# Binding a mixed surface on an acyl-homoserine-lactone synthase

The site considered here, on an acyl-homoserine-lactone synthase from Pseudomonadota, sets hydrophobic helical surface among loops bearing charges and exposed backbone. A binder must cover the nonpolar part without stranding polar groups that would otherwise be in water. All structures and binding changes below are computed by a model that scores predicted interfaces, not measured.

Target sequence: MIFLLKNHSFETHNHFLDSFLELRHDIFIKKLGWRIPTANDRMEQDEFDNDQAIYLMINNSRGQVVAGARLIPTSTPGIIDMFPELIDANSPRSSRTFEITRFAIDHRKDRIRDNLDLRASLLWGIQATALAIGADKLVSVTYLHLESMLTKTGYSFRRLGQIHEIDGVPTVALEHEVSVKILNDCRNQIRSSEVRQNIRLHCIGNQDQHHGSIIHSSAVVEQSLHD

Starting minibinder: MLEELAEKLEKAKSEEEMSEIFKKFIEENNITNAEDLIAMFIQLLMSLEKKGDPQDPEEDREIRRKYAKLLHENLGLPPPKFFDDDD

Backbone model:
């Protein structure tokens, strides 16, 4: 099940977001060795985890987040602005441009084929979200091997500058197109026909203002990636 | 059905008329949750792409933004602030 969380107040608890912060800790702290001062022993969190963030989260049948990403606005400085060497020209600031951050997939629990469907589903979800929020473009700070993966997904993108090593890892800044064509290309790469035909976003909203049908209307549909 | 909605939205003379058309369609089709509304929105965009031969990319983005604004008005979420700043 793919969840979209927007305008979350961090004064309230969200079980899916907590699970995503734990997945981020497992990947970025434990596996990749990132040094995030605001992380604790269990959760990875930084200053961009605020009410301007948009979260995409894919859960398994046990309610655990096994893939996700965080989209942040570029109208204020983001992660890409921490690495100005990656950009040849102007900072990509626009009210219509969002930054993809914390792209995370739990590869530990699934067959390689099931992980490919999880990846295609998350990339589909990013495009669907970008379309729903009216974004023109997406940007990211991206490891070079992840750029190589993206060439196989139907994402259309260009480099914003040269390759540089960030903490010893070849890294590039990318600008991605947003379109229905790319959305469909991502969906068509989902190998499970059941997942491909039934993929959709659950919208999680501001509970005080709109009574979004976030968790009560979610039939948590396990993606076949986690059987 | 979504092709007819797209035609009505294209013929609308104002943003207020577009909003009325969109709300009426939601009510007539009993779209009562955010998941179904987003799914309908994505299908609406797909219908527009089928009609379009090569368009100016900026015009296409402008149309998508207008429809995304309608979506947000009916999701019960505050619209992104930049929808109001397209002046």
């Amino acid at each position: 099940m793919i969840f979209l969380l927007k305008n979350h107040s961090f004064e309230t608890h969200n079980h899916f977001l907590d699970s995503f912060l734990e997945l981020r800790h497992d990947i970025f702290i434990k596996k990749l060795g990132w040094r995030i001062p605001t992380a604790n022993d269990r959760m990875e969190q930084d200053e961009f985890d605020n009410d301007q963030a948009i979260y995409l989260m894919i859960n398994n049948s046990r309610g655990q987040v096994v893939a996700g990403a965080r989209l942040i606005p570029t109208s204020t400085p983001g992660i890409i602005d921490m690495f100005p060497e990656l950009i040849d020209a102007n900072s990509p600031r626009s009210s219509r441009t969002f930054e993809i951050t914390r792209f995370a997939i739990d590869h530990r629990k699934d067959r390689i084929r099931d992980n490919l469907d999880l990846r295609a589903s998350l990339l589909w979800g990013i495009q669907a979200t970008a379309l729903a929020i009216g974004a023109d473009k997406l940007v990211s700070v991206t490891y070079l091997h992840l750029e190589s993966m993206l060439t196989k997904t139907g994402y259309s993108f260009r480099r914003l500058g040269q390759i540089h090593e960030i903490d010893g890892v070849p890294t590039v800044a990318l600008e991605h197109e947003v379109s229905v064509k790319i959305l469909n290309d991502c969906r068509n790469q989902i190998r499970s026909s059941e997942v491909r035909q039934n993929i959709r976003l659950h919208c999680i909203g501001n509970q005080d203002q709109h009574h979004g049908s976030i968790i009560h209307s979610s039939a948590v549909v396990e993606q076949s990636l986690h059987d | 059905m979504l092709e007819e909605l797209a035609e009505k939205l294209e013929k609308a003379k104002s943003e207020e008329e577009m909003s009325e058309i969109f709300k009426k369609f939601i009510e007539e089709n009993n779209i009562t949750n955010a998941e179904d509304l987003i799914a309908m929105f994505i299908q609406l965009l797909m219908s527009l792409e089928k009609k379009g031969d090569p368009q100016d990319p900026e015009e296409d983005r402008e149309i998508r933004r207008k429809y995304a604004k309608l979506l947000h008005e009916n999701l019960g979420l505050p619209p992104p602030k930049f929808f109001d700043d397209d002046d």

Residues numbered up to 87 in this account are the binder's, and higher numbers are the target's. Each variant is made from and compared with the incumbent, the best design so far.

## The hydrophobic patch and the binder's tail

The first variant has arginine in place of Ala68 and glutamate in place of Phe82. Ala68, in helix 4, grazes the target from Leu131 to Gly134, while Phe82, in the tail, rests on Ser95 and Phe98. Predicted binding is greatly reduced. No reliable binding mode emerges, perhaps because charges now occupy two largely nonpolar settings.

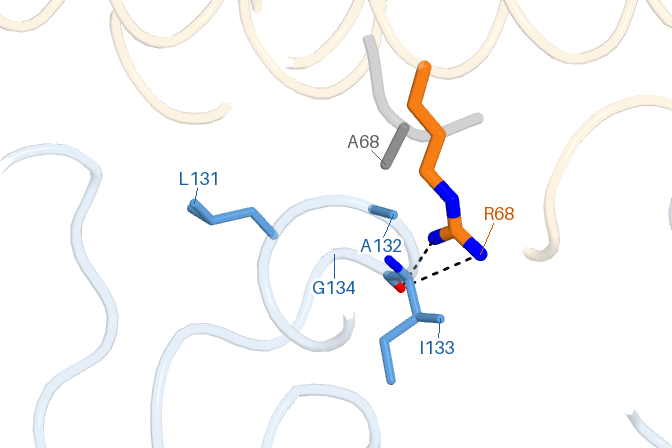
Arginine in place of Ala68 near target Leu131 to Gly134, with the old side chain gray, the new one orange and target residues blue. These views use one predicted model apiece and draw its polar contacts as dashes; a bond that most other predictions lack is treated as absent in the text.

The next has methionine in place of Phe41, lysine in place of Arg61 and leucine in place of Phe82. Phe41 covers target Leu131 and Ala132, Arg61 lies against Asp136 near Lys137, and Phe82 meets Ser95 and Phe98. This variant is far inferior by the score. The model cannot place it confidently; losing two aromatic rings is a possible cause.

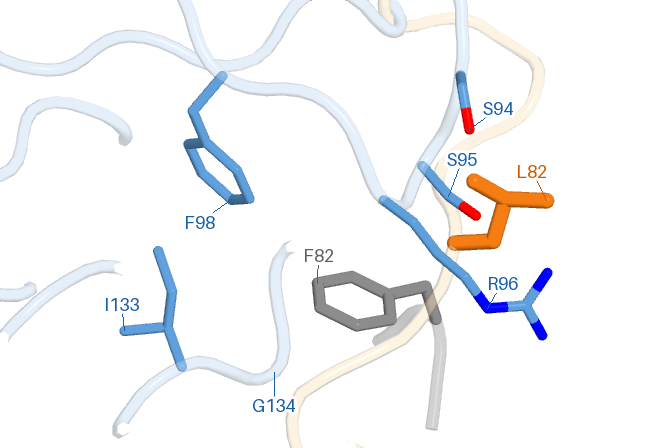
Leucine in place of Phe82, overlaid on the incumbent's pose near target Ser95, Arg96 and Phe98.

## Helix 3 and the segment around target Leu201

Leucine in place of Ile38 is combined with leucine in place of Ala39. Ile38 contacts target Leu201, and Ala39 only brushes Arg200. Predicted binding drops sharply. Without a dependable pose, the contacts offer no explanation.

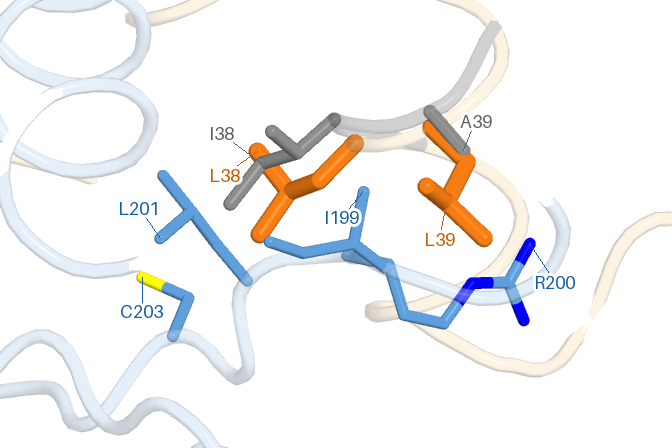
Leucines in place of Ile38 and Ala39, overlaid on the incumbent's pose near target Arg200 and Leu201.

Asparagine in place of Ala39 alters that same light contact with Arg200. Predicted binding is improved, and the variant becomes the incumbent. Asn39 lies against Arg200 and hydrogen-bonds to the backbone of Leu201. The binder shifts, so that Ile38 leaves Leu201 while Ile42 gains it and Trp124. A compact amide probably suits this spot because it can satisfy exposed backbone.

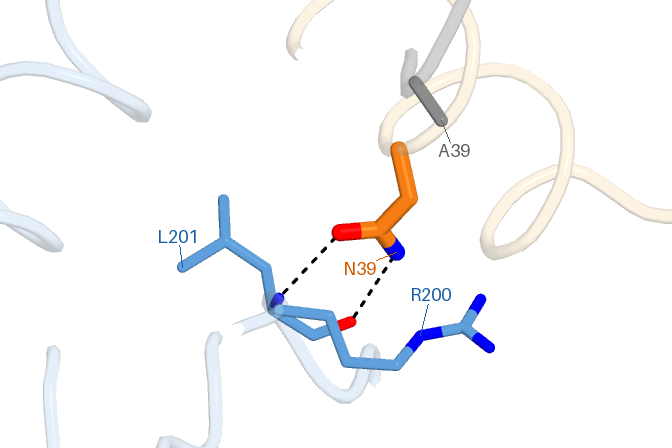
Asparagine in place of Ala39, beside target Arg200 and Leu201.

Another variant carries glutamine in place of Ile42, isoleucine in place of Arg64 and tyrosine in place of Phe83. Ile42 sits on target Trp124, Ala128 and Leu201; Arg64 touches Leu131 and bonds to the Val178 backbone; Phe83 now has no stable partner. By the score, the result is much inferior. The binder docks differently, with Gln42 hydrogen-bonded to Trp124, Ile64 against Lys181 and Asn184, and Tyr83 skimming Lys181. Losing both a hydrophobic anchor and a backbone bond may dislodge it.

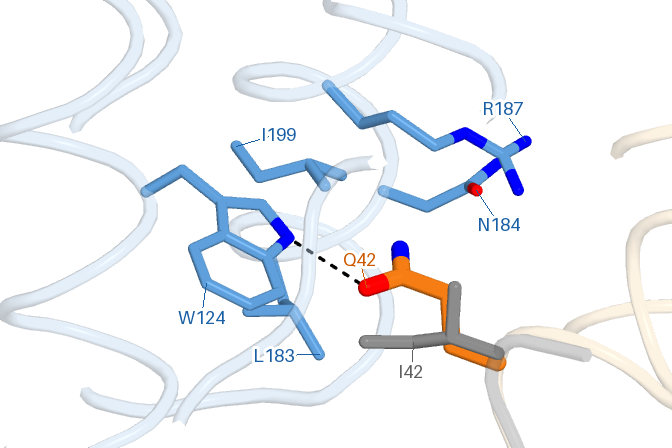
Glutamine in place of Ile42 near target Trp124 and Arg187, with the old binder overlaid on the new pose.

## The charged margins

Lysine in place of Leu37, glutamate in place of Lys50 and glutamate in place of Phe83 change three residues that lack persistent target contacts. The variant is superior by the score, and all three changes are carried forward. Glu50 forms a salt bridge with target Arg187, Glu83 grazes Ser95 and Arg96, and Lys37 stays clear. In the shifted pose, Met46 reaches Trp124 and Arg64 pairs with Asp136. Acids facing arginines plausibly help, although no change is tested alone.

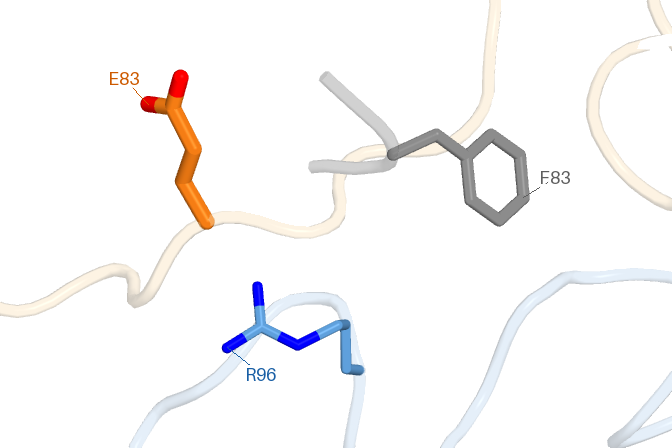
Glutamate in place of Phe83 near target Arg96, with the old binder overlaid on the new pose.

Three conservative changes follow: aspartate in place of Glu35, phenylalanine in place of Leu71 and glutamate in place of Asp84. Glu35 pairs with target Arg200 and lies along Leu201 to Cys203, Leu71 touches Ala132, and Asp84 pairs with Arg96. Predicted binding is strongly reduced. Asp35 bonds to His202 and the Cys203 backbone, but both salt bridges vanish, Phe71 finds no lasting contact, and Ile42 and Met46 leave Trp124. Side-chain length and shape seem to matter even when chemical class is preserved.

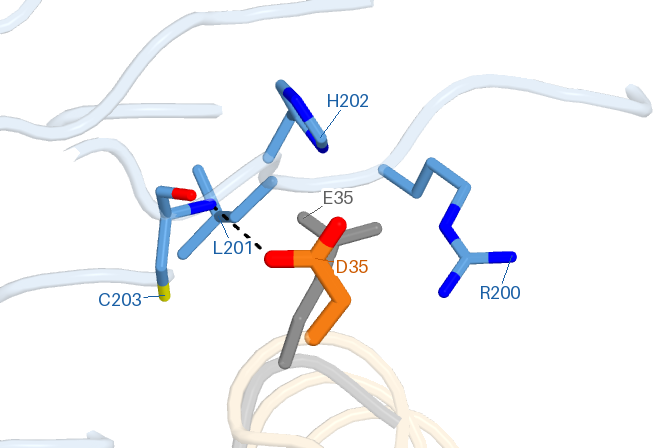
Aspartate in place of Glu35, beside target Arg200 to Cys203.

Next come tryptophan in place of Asn39, glutamine in place of Glu50 and valine in place of His72. The old residues bond, respectively, to the target's Leu201 backbone, Arg187 and the Ala132 backbone. The variant proves far inferior by the score. Its placement is uncertain, possibly because three polar links are disturbed together.

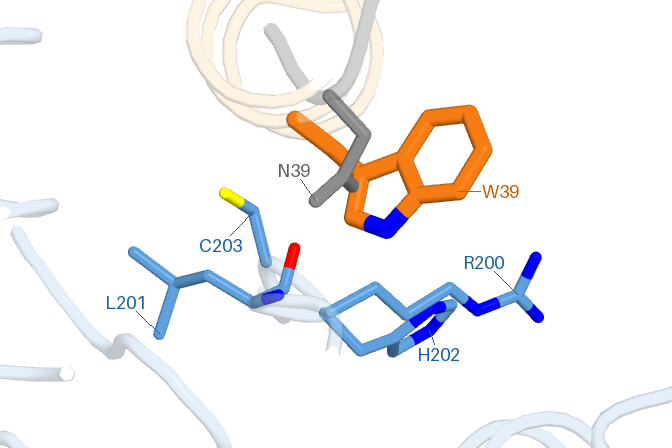
Tryptophan in place of Asn39, near target Arg200 to Cys203.

## The target's helical face

Histidine in place of Phe41 changes the ring covering target Leu131 and Ala132. Predicted binding is reduced. His41 scarcely reaches either residue, suggesting that a smaller, more polar ring covers this nonpolar patch poorly.

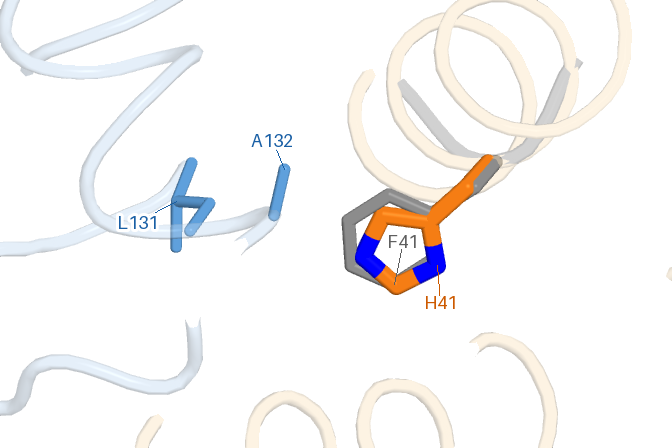
Histidine in place of Phe41, beside target Leu131 and Ala132.

Alanine in place of Glu49 is paired with phenylalanine in place of His72. Glu49 lies on target Val180 and Lys181 and hydrogen-bonds to Asn184, while His72 bonds to the Ala132 backbone. Predicted binding is greatly improved, making this the new incumbent. Phe72 settles on Ile133, Ala49 touches Asn184, and as the pose adjusts Glu50 takes up a hydrogen bond to Asn184. Added hydrophobic contact and more room for Glu50 could both contribute.

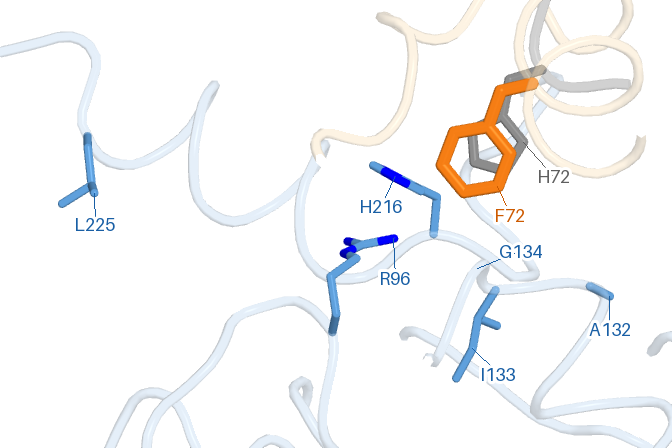
Phenylalanine in place of His72, near target Ala132, Ile133 and His216.

## Helices 3 and 4 around target Val180

Glutamate in place of Ser47 changes a helix 3 residue with no regular target partner. Predicted binding is essentially unchanged, and the incumbent stays. Glu47 also makes no lasting contact, probably facing solvent, though Leu77 picks up target Ala219.

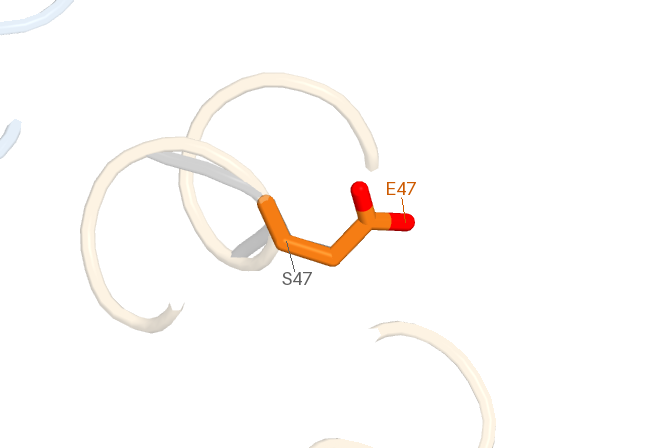
Glutamate in place of Ser47, with no target residue close enough to draw.

Methionine in place of Ile63 modifies a glancing contact with target Val180. The score is about level, so the change is not kept. Met63 rests more fully on Val180, apparently to little advantage.

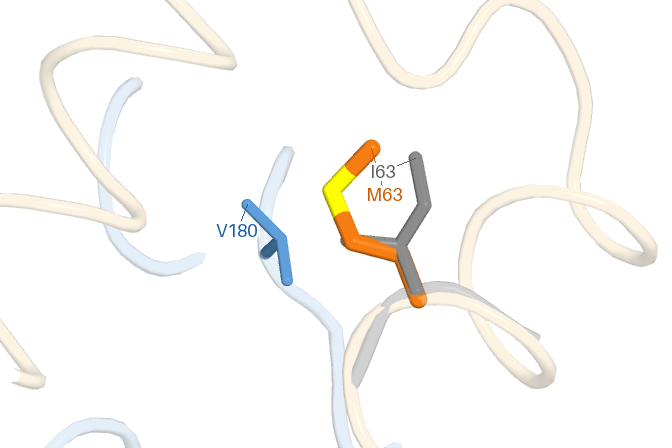
Methionine in place of Ile63, beside target Val180.

A further variant has leucine in place of Asp53 and alanine in place of Arg64. Asp53 has no settled contact, whereas Arg64 lies on target Leu131, pairs with Asp136 and bonds to the backbones of Ala135 and Val178. Predicted binding is roughly unchanged, and the incumbent remains. Leu53 stays off the target and Ala64 merely brushes Leu131 and Val180. New contacts, including Met46 with Asn184 and the Lys81 backbone with Arg96, may offset the lost bonds.

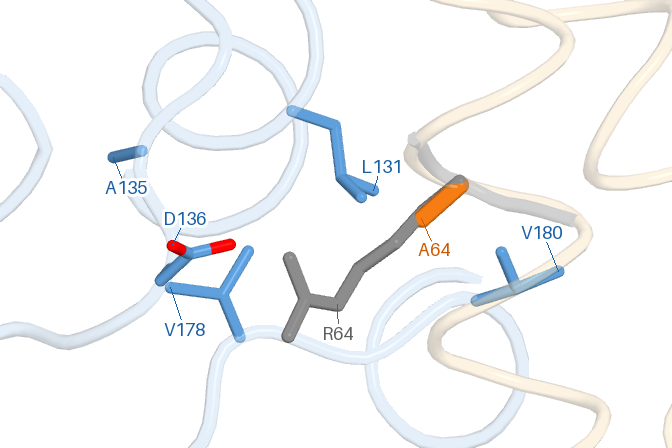
Alanine in place of Arg64, near target Leu131, Asp136 and Val178.

Tyrosine in place of Phe41, glutamate in place of Ala49 and alanine in place of Leu71 are then combined. Phe41 covers target Leu131 and Ala132, Ala49 touches Asn184, and Leu71 meets Ala132. A large reduction in predicted binding follows. Tyr41 keeps only Leu131, Ala71 loses contact, and Glu49 regains its bond to Asn184 as Glu50 loses its own. Uncovering Ala132 and competing for Asn184 are both plausible costs.

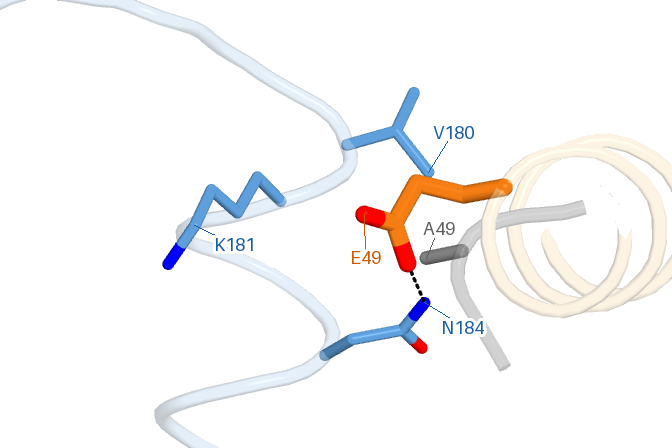
Glutamate in place of Ala49, near target Val180, Lys181 and Asn184.

Alanine in place of Arg64 is also tried alone, at the residue linking target Ala135, Asp136 and Val178. It is inferior by the score. Ala64 again only skims Leu131 and Val180, and Glu50 loses its bond to Asn188. The arginine's network therefore appears useful. Leu53 may have compensated earlier, although its contacts do not show how.

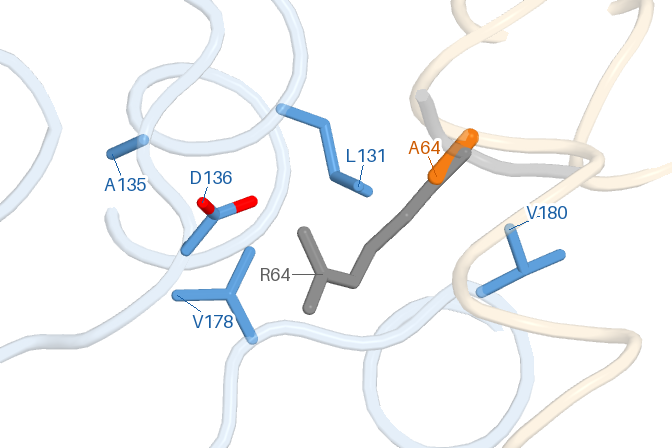
Alanine in place of Arg64, near target Ala135, Asp136 and Val178.

## What the target asks of a binder

The best design carries Lys37, Asn39, Ala49, Glu50, Phe72 and Glu83. It is far superior to the start by the score, and its interface is predicted with confidence.

Final sequence: MLEELAEKLEKAKSEEEMSEIFKKFIEENNITNAEDKINMFIQLLMSLAEKGDPQDPEEDREIRRKYAKLLFENLGLPPPKFEDDDD

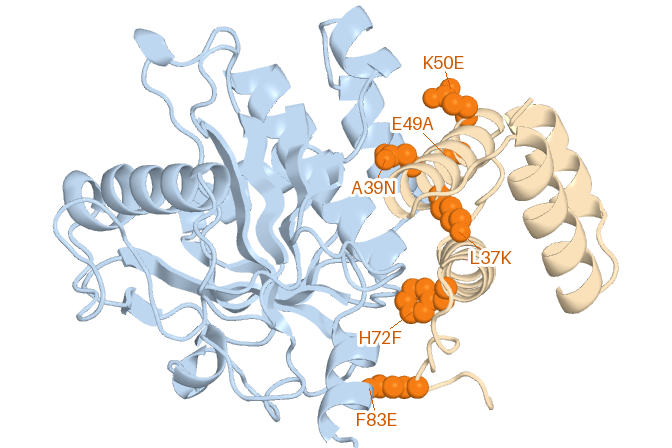
The final complex, with the target pale blue, the binder pale orange and side chains that differ from the start as orange spheres.

The predictions favor a hydrophobic center: binder Phe41 over target Leu131 and Ala132, Ile42 and Met46 on Trp124, Leu45 on Leu131 and Val180, Leu71 on Ala132, and Phe72 on Ile133. Around it they favor a compact amide at 39 for the Leu201 backbone, arginine at 64 for Asp136 and nearby backbone, glutamates at 35 and 50 for Arg200 and Arg187, and a small residue at 49. Positions 47 and 63 tolerate the changes tried.

Only the preferences at 39, 41 and 64 rest on single changes; the others are inferred from combinations and contacts. With that caution, the predictions argue against polar residues in the center, bulky ones at 39, charge at 68 or 82, and shortening side chains that reach a charged partner.